# Fitting a two-helix minibinder to a histidine kinase

How does a small protein grip a surface that is both oily and charged? That was the problem posed by this largely helical site on a histidine kinase from Enterobacterales, where leucines and valines lay among acidic and basic side chains. Covering hydrocarbon is generally favorable, but taking water away from a charge is costly unless a partner replaces it.

Here is the target sequence: MEQRTSVSTESQLAEYIKNAGPQYTSEKEVIAIIYKQLAAVKLRVSNKDIILALLERLESEQDVVQLDIYRQALELIVQRVPEDIPS

And here is the 65-residue starting minibinder: SMLMRLMRELMGLILRAVDAMRRTLRAEAEGEEAAAERHRARKERLKARSREVFEAIKRVVRASN

Folding the sequences together gives this model.
């Protein structure tokens, strides 16, 4: 039976993630997984390749926690490339 | 840069969608079904807006070839 007391939004989200959290991978692990998948079929894996793969995941994902992890991964890659030109 | 601006917009939309999810969970825990549905609908609208920003980012990335 759910409580009717006022519980903070962050506490409820933390409990949700804790109950389902072991299935989530970190943003760095996401990048490593994508890199390995691309490296299996490409001689060289560019930052552009990783960005495009992340964009596909971001576009199709319905779980906002997973979306935030993919966003964090994309941010790490974008921070490492020239401001106007990902490579 | 355009890419940096689009990335910041996308990050903001995703963070707001996470907040809308938090509010949905709180409303559900409090038995407030109408509020939960409003927050859930807002989450979906924010996700839809984020898809538009995704398309803009893809265009910028493709144009850099």

All structures and binding outcomes were computed rather than measured. Each variant carried one replacement in the binder and was compared with the baseline, meaning the best design up to that point.

## Along the binder's two helices

We begin in the first helix with I14->V, a variant predicted to bind less tightly than the baseline. Valine kept the branching of isoleucine with one carbon fewer. Neither the starting design nor this variant could be placed reliably on the target, so no particular contact could be blamed.

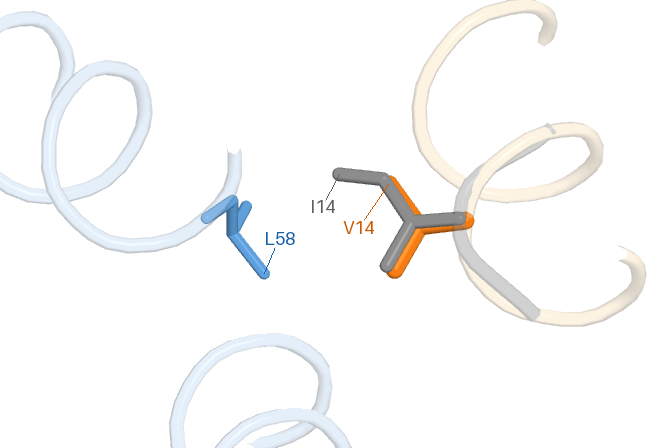
I14->V near target L58, with the old side chain in gray, the new one in orange and target residues in blue. Only one of the repeated predictions is pictured each time, with dashes for its possible hydrogen bonds; the text follows the consensus of the predictions, so the two can differ.

I14->F rendered the binder less potent in its predicted binding. This time the side chain grew into an aromatic ring, but the placement was again too uncertain to explain the loss.

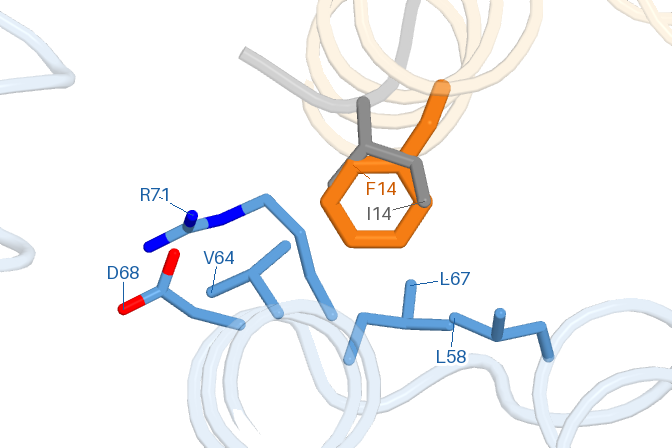
I14->F among target L58, V64, L67, D68 and R71.

With M11->H, modelled engagement of the target waned. A flexible, nonpolar side chain on the first helix became a shorter, polar ring, with no dependable contacts to interpret.

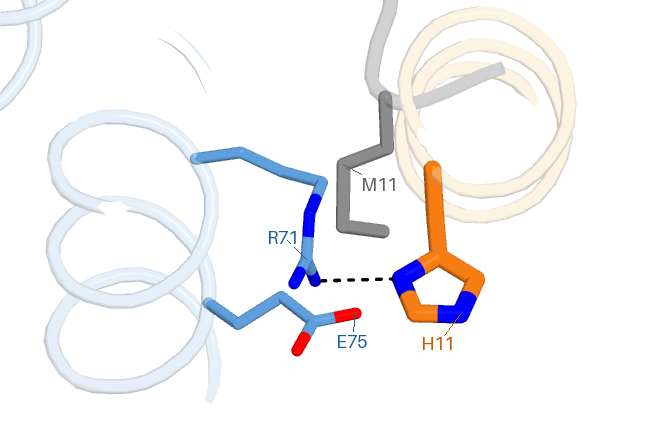
M11->H beside target R71 and E75.

Once K58->I was introduced into the second helix, the computed interaction weakened. The replacement removed a positive charge, though whether that mattered was unclear without a settled binding geometry.

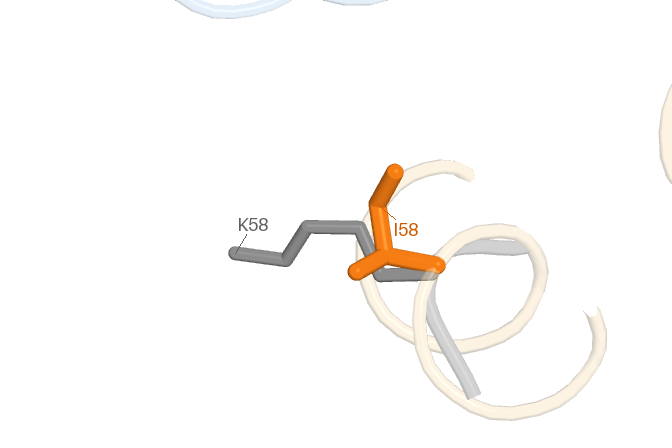
K58->I, with no target residue close enough to be drawn.

For I14->Y, the model expected binding to fall, and the complex remained ill defined. Valine, phenylalanine and tyrosine had now all trailed isoleucine, suggesting that this position suited a medium-sized aliphatic side chain.

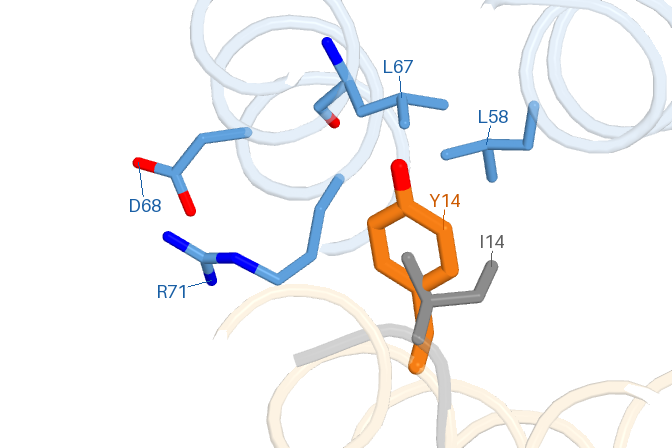
I14->Y among target L58, L67, D68 and R71.

So, M7->R versus the baseline: the variant was predicted to bind more weakly. It put a charge in place of a nonpolar side chain early in the first helix, but gave no trustworthy structure to show the consequences.

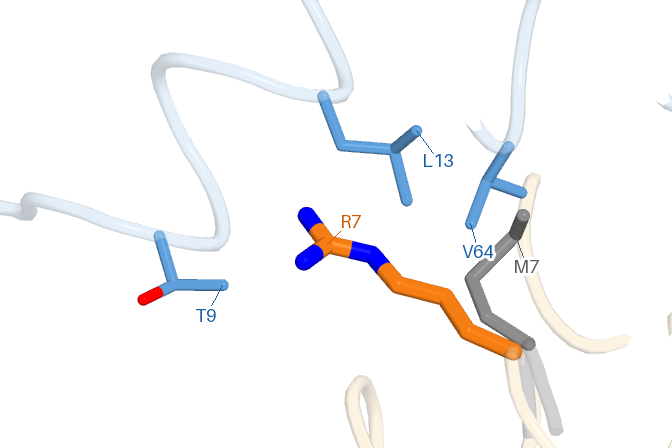
M7->R with target T9, L13 and V64.

The E30->D variant was predicted to bind about as tightly as the baseline. It shortened an acidic side chain at the far end of the first helix and kept its charge. The binder's position stayed unresolved, and E30 was retained.

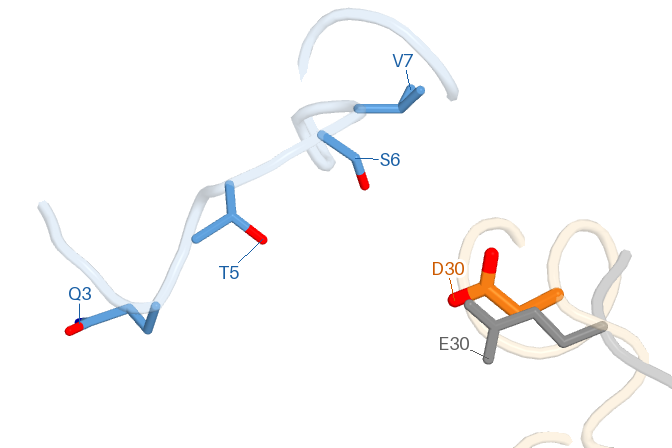
E30->D near target Q3, T5, S6 and V7.

L10->R made for a less potent binder in the calculations. Arginine is costly to bury where a leucine might sit comfortably, although there were no reliable contacts to confirm that reading.

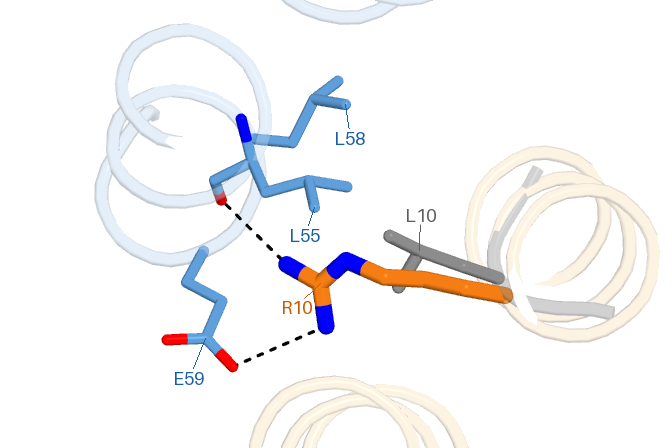
L10->R with target L55, L58 and E59.

Predicted engagement by the L10->Q variant waned as well, again without a clear placement. Since neutral glutamine and charged arginine both lost ground, the likelier cause was the loss of leucine's hydrophobic character. The starting design was still the baseline.

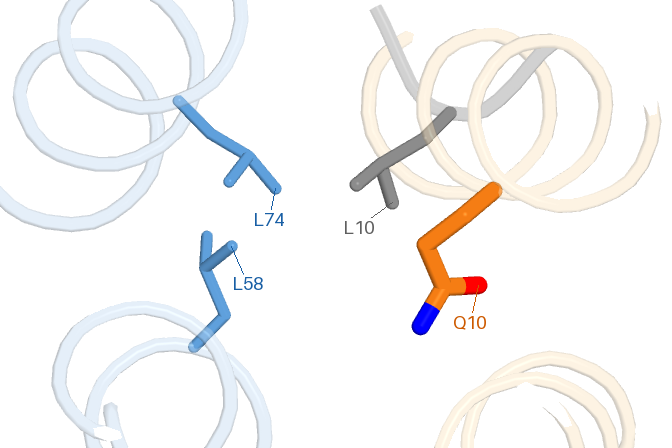
L10->Q near target L58 and L74.

## Binder position 22 and the target's early helix

Once R22->F was introduced, the predicted interaction strengthened greatly, and this variant became the baseline. With arginine there had been no convincing arrangement of the two proteins. Now there was one, with binder F22, on the first helix, resting against target Q12, L13 and Y16. A flat, nonpolar ring plausibly suited that leucine and tyrosine much better than a charged group did.

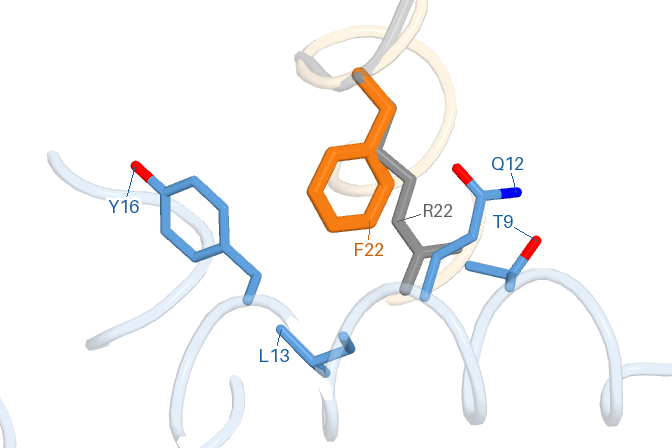
R22->F with target T9, Q12, L13 and Y16.

For F22->Y, the model expected binding to fall steeply. Phenylalanine had lain against target Q12, L13 and Y16, whereas tyrosine left the whole placement uncertain again. The only difference was a hydroxyl, which may have lacked room or a hydrogen-bonding partner. F22 stayed.

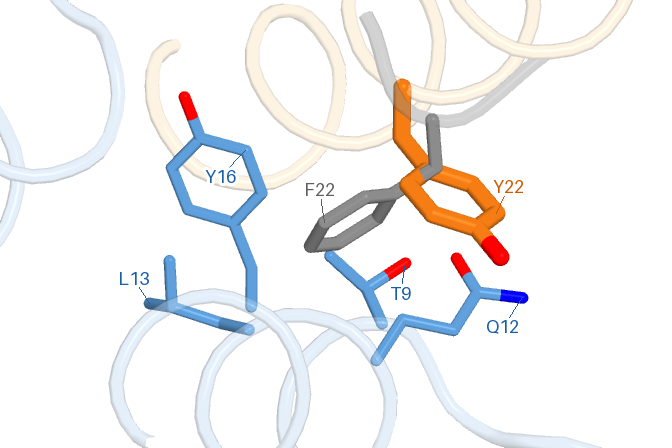
F22->Y beside target T9, Q12, L13 and Y16.

## The end of the binder's second helix

So, V61->Q against the baseline: predicted binding was far weaker, and valine was kept. Binder V61 had nestled among target K48, I51, L52 and L55, while glutamine only grazed L52 and L55. The binder shifted, and its L3, M7 and L10 lost their contacts with target V78, E75 and R71, respectively. A polar amide apparently fitted this oily patch poorly enough to disturb the other helix too.

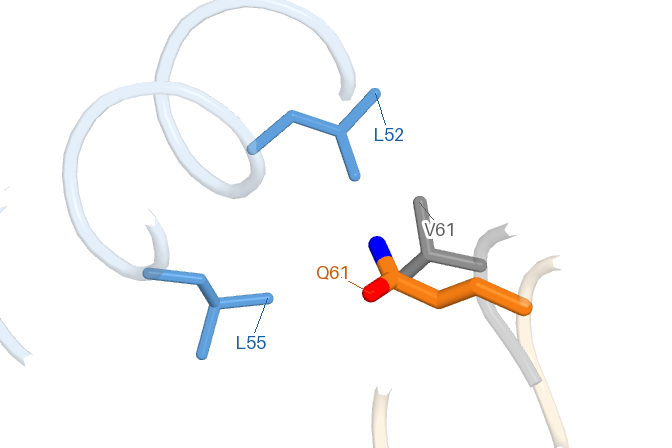
V61->Q near target L52 and L55.

## The contact face of the binder's first helix

The M11->R variant was predicted to bind more tightly than the baseline, and it was carried forward. Methionine had leaned on target R71. Arginine kept that contact and added a salt bridge to target E10, while binder S64 gained a backbone hydrogen bond to target K48.

Those gains seemingly outweighed having a positive charge close to target R71. Histidine, tried here on the starting design, was shorter and probably mostly uncharged, so it would have been a poor source of the same bridge.

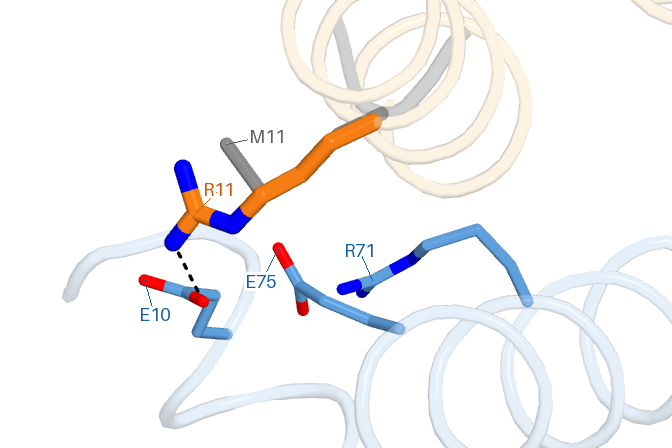
M11->R among target E10, R71 and E75.

M21->I rendered the binder far less potent in predicted binding, so methionine stayed. Binder M21 had reached target Y16, V64 and V65, but isoleucine touched only V64. Binder I14 also lost its packing against target L67, as did binder K47 against target Q62. Both side chains were hydrophobic, which pointed to shape: methionine's long, unbranched chain could probably span a gap that isoleucine could not.

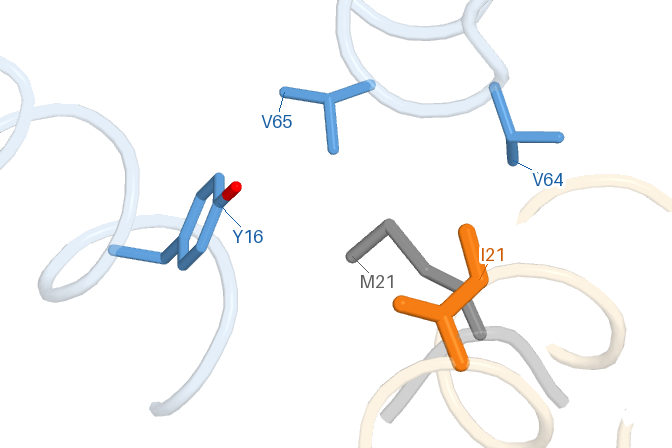
M21->I with target Y16, V64 and V65.

## The middle of the binder's second helix

Modelled engagement by the E55->R variant persisted essentially unchanged. Binder E55 had sat near the like charge of target E59. Arginine only brushed that residue, and binder K58 gained a salt bridge to target E56. You might have expected a benefit, and the contacts did not explain its absence. The baseline kept E55.

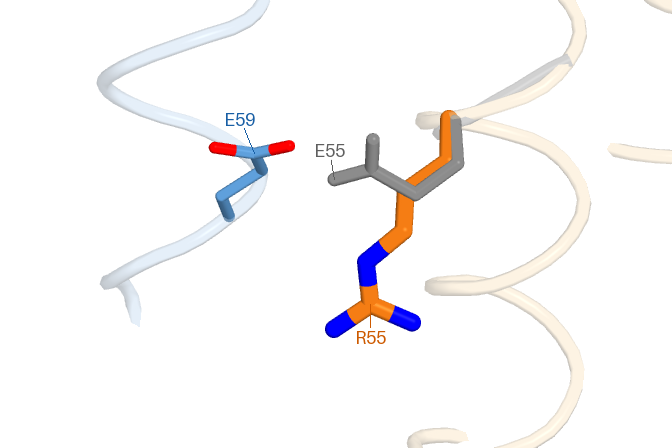
E55->R beside target E59.

Once F54->V was introduced, the computed interaction strengthened, giving a new baseline. Phenylalanine had pressed against target L58 and E59, whereas valine met L55 and L58. The compact side chain perhaps fitted the two leucines better than a bulky ring fitted beside a glutamate. The gain came even though binder R51 lost a hydrogen bond to the backbone of target E61.

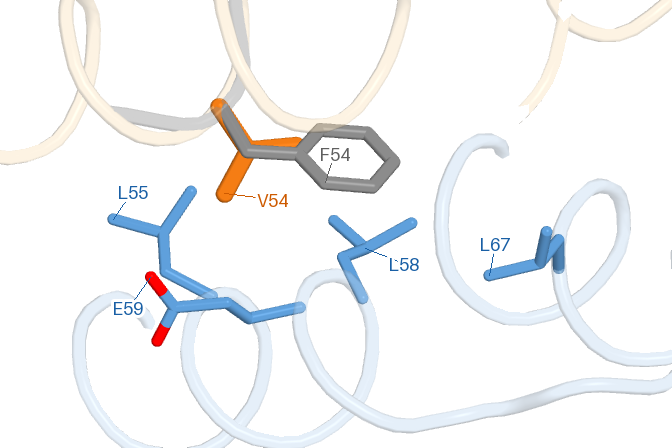
F54->V among target L55, L58, E59 and L67.

For V54->W, the model expected binding to fall sharply. Valine's contacts with target L55 and L58 gave way to a different patch, L13, Y16, I17 and V65, as the binder shifted and its A17 lost touch with target V64. Tryptophan was probably too large for the original site, consistent with valine having outperformed phenylalanine. V54 stayed.

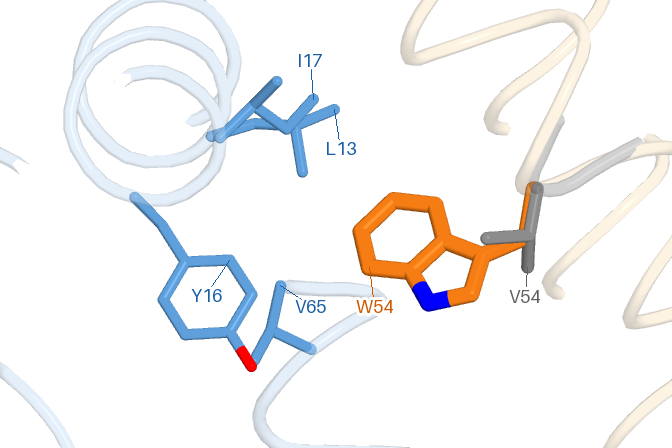
V54->W with target L13, Y16, I17 and V65.

## The middle of the binder's first helix

So, V18->A versus the baseline: the two were predicted to bind about equally, and V18 was retained. Valine had touched target T9, L13 and V64, while alanine reached only L13. Elsewhere, binder M21 lost contact with target V64 and binder M7 gained contact with target V78. That gain may have offset the losses, or valine's extra reach may have contributed little.

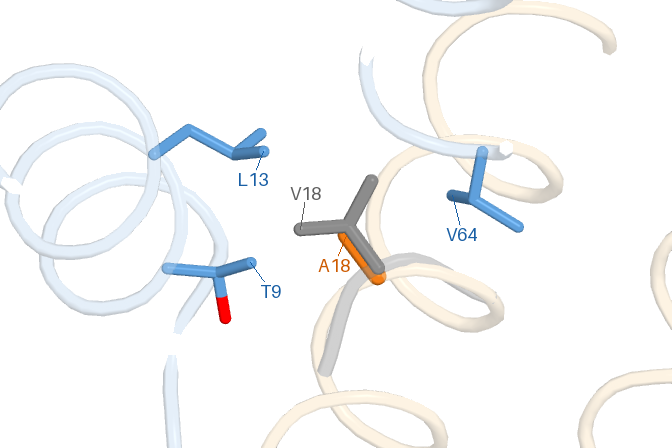
V18->A near target T9, L13 and V64.

## The interface as a whole

The best design overall was M11->R + R22->F + F54->V, which was predicted to bind far better than the start and had a well-defined modelled interface.

Its sequence was: SMLMRLMRELRGLILRAVDAMFRTLRAEAEGEEAAAERHRARKERLKARSREVVEAIKRVVRASN

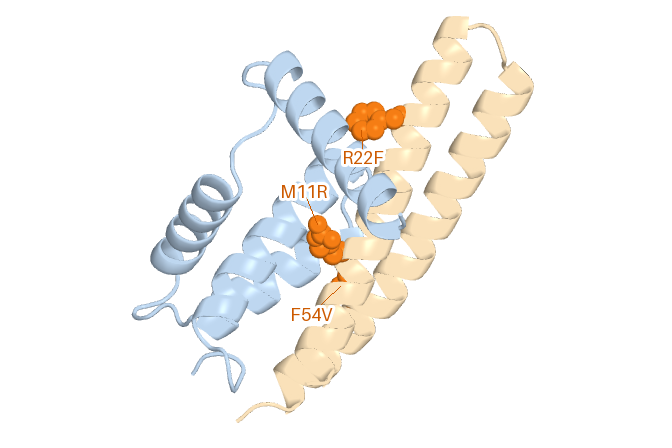
The whole final complex, with the target in pale blue, the binder in pale orange and the side chains that differ from the start as orange spheres.

What, then, did this target want from a binder? On the first helix, the predictions favored phenylalanine at 22 against target Q12, L13 and Y16, and a long, flexible methionine at 21 spanning target Y16, V64 and V65. They also favored arginine at 11, within reach of target E10.

In the final model, binder M7, L10 and I14 lay along the target stretch from L67 to E75. Every replacement at those positions lowered predicted binding, which supported keeping these nonpolar side chains, although the comparisons came from uncertain complexes.

On the second helix, the predictions favored small hydrophobic side chains: valine at 54 against target L55 and L58, and valine at 61 against target K48, I51 and L52. Lysine was preferred to isoleucine at 58, and in the final model it paired with target E59. Binder positions 18, 30 and 55 each tolerated the one replacement tried.

The predictions argued against polar side chains at binder positions 7, 10 and 61, against large rings at 14 and 54, against isoleucine's branching at 21, and against a charge or an added hydroxyl at 22. They favored hydrophobic side chains matched in size and shape to each patch, with charges placed where they could reach a partner.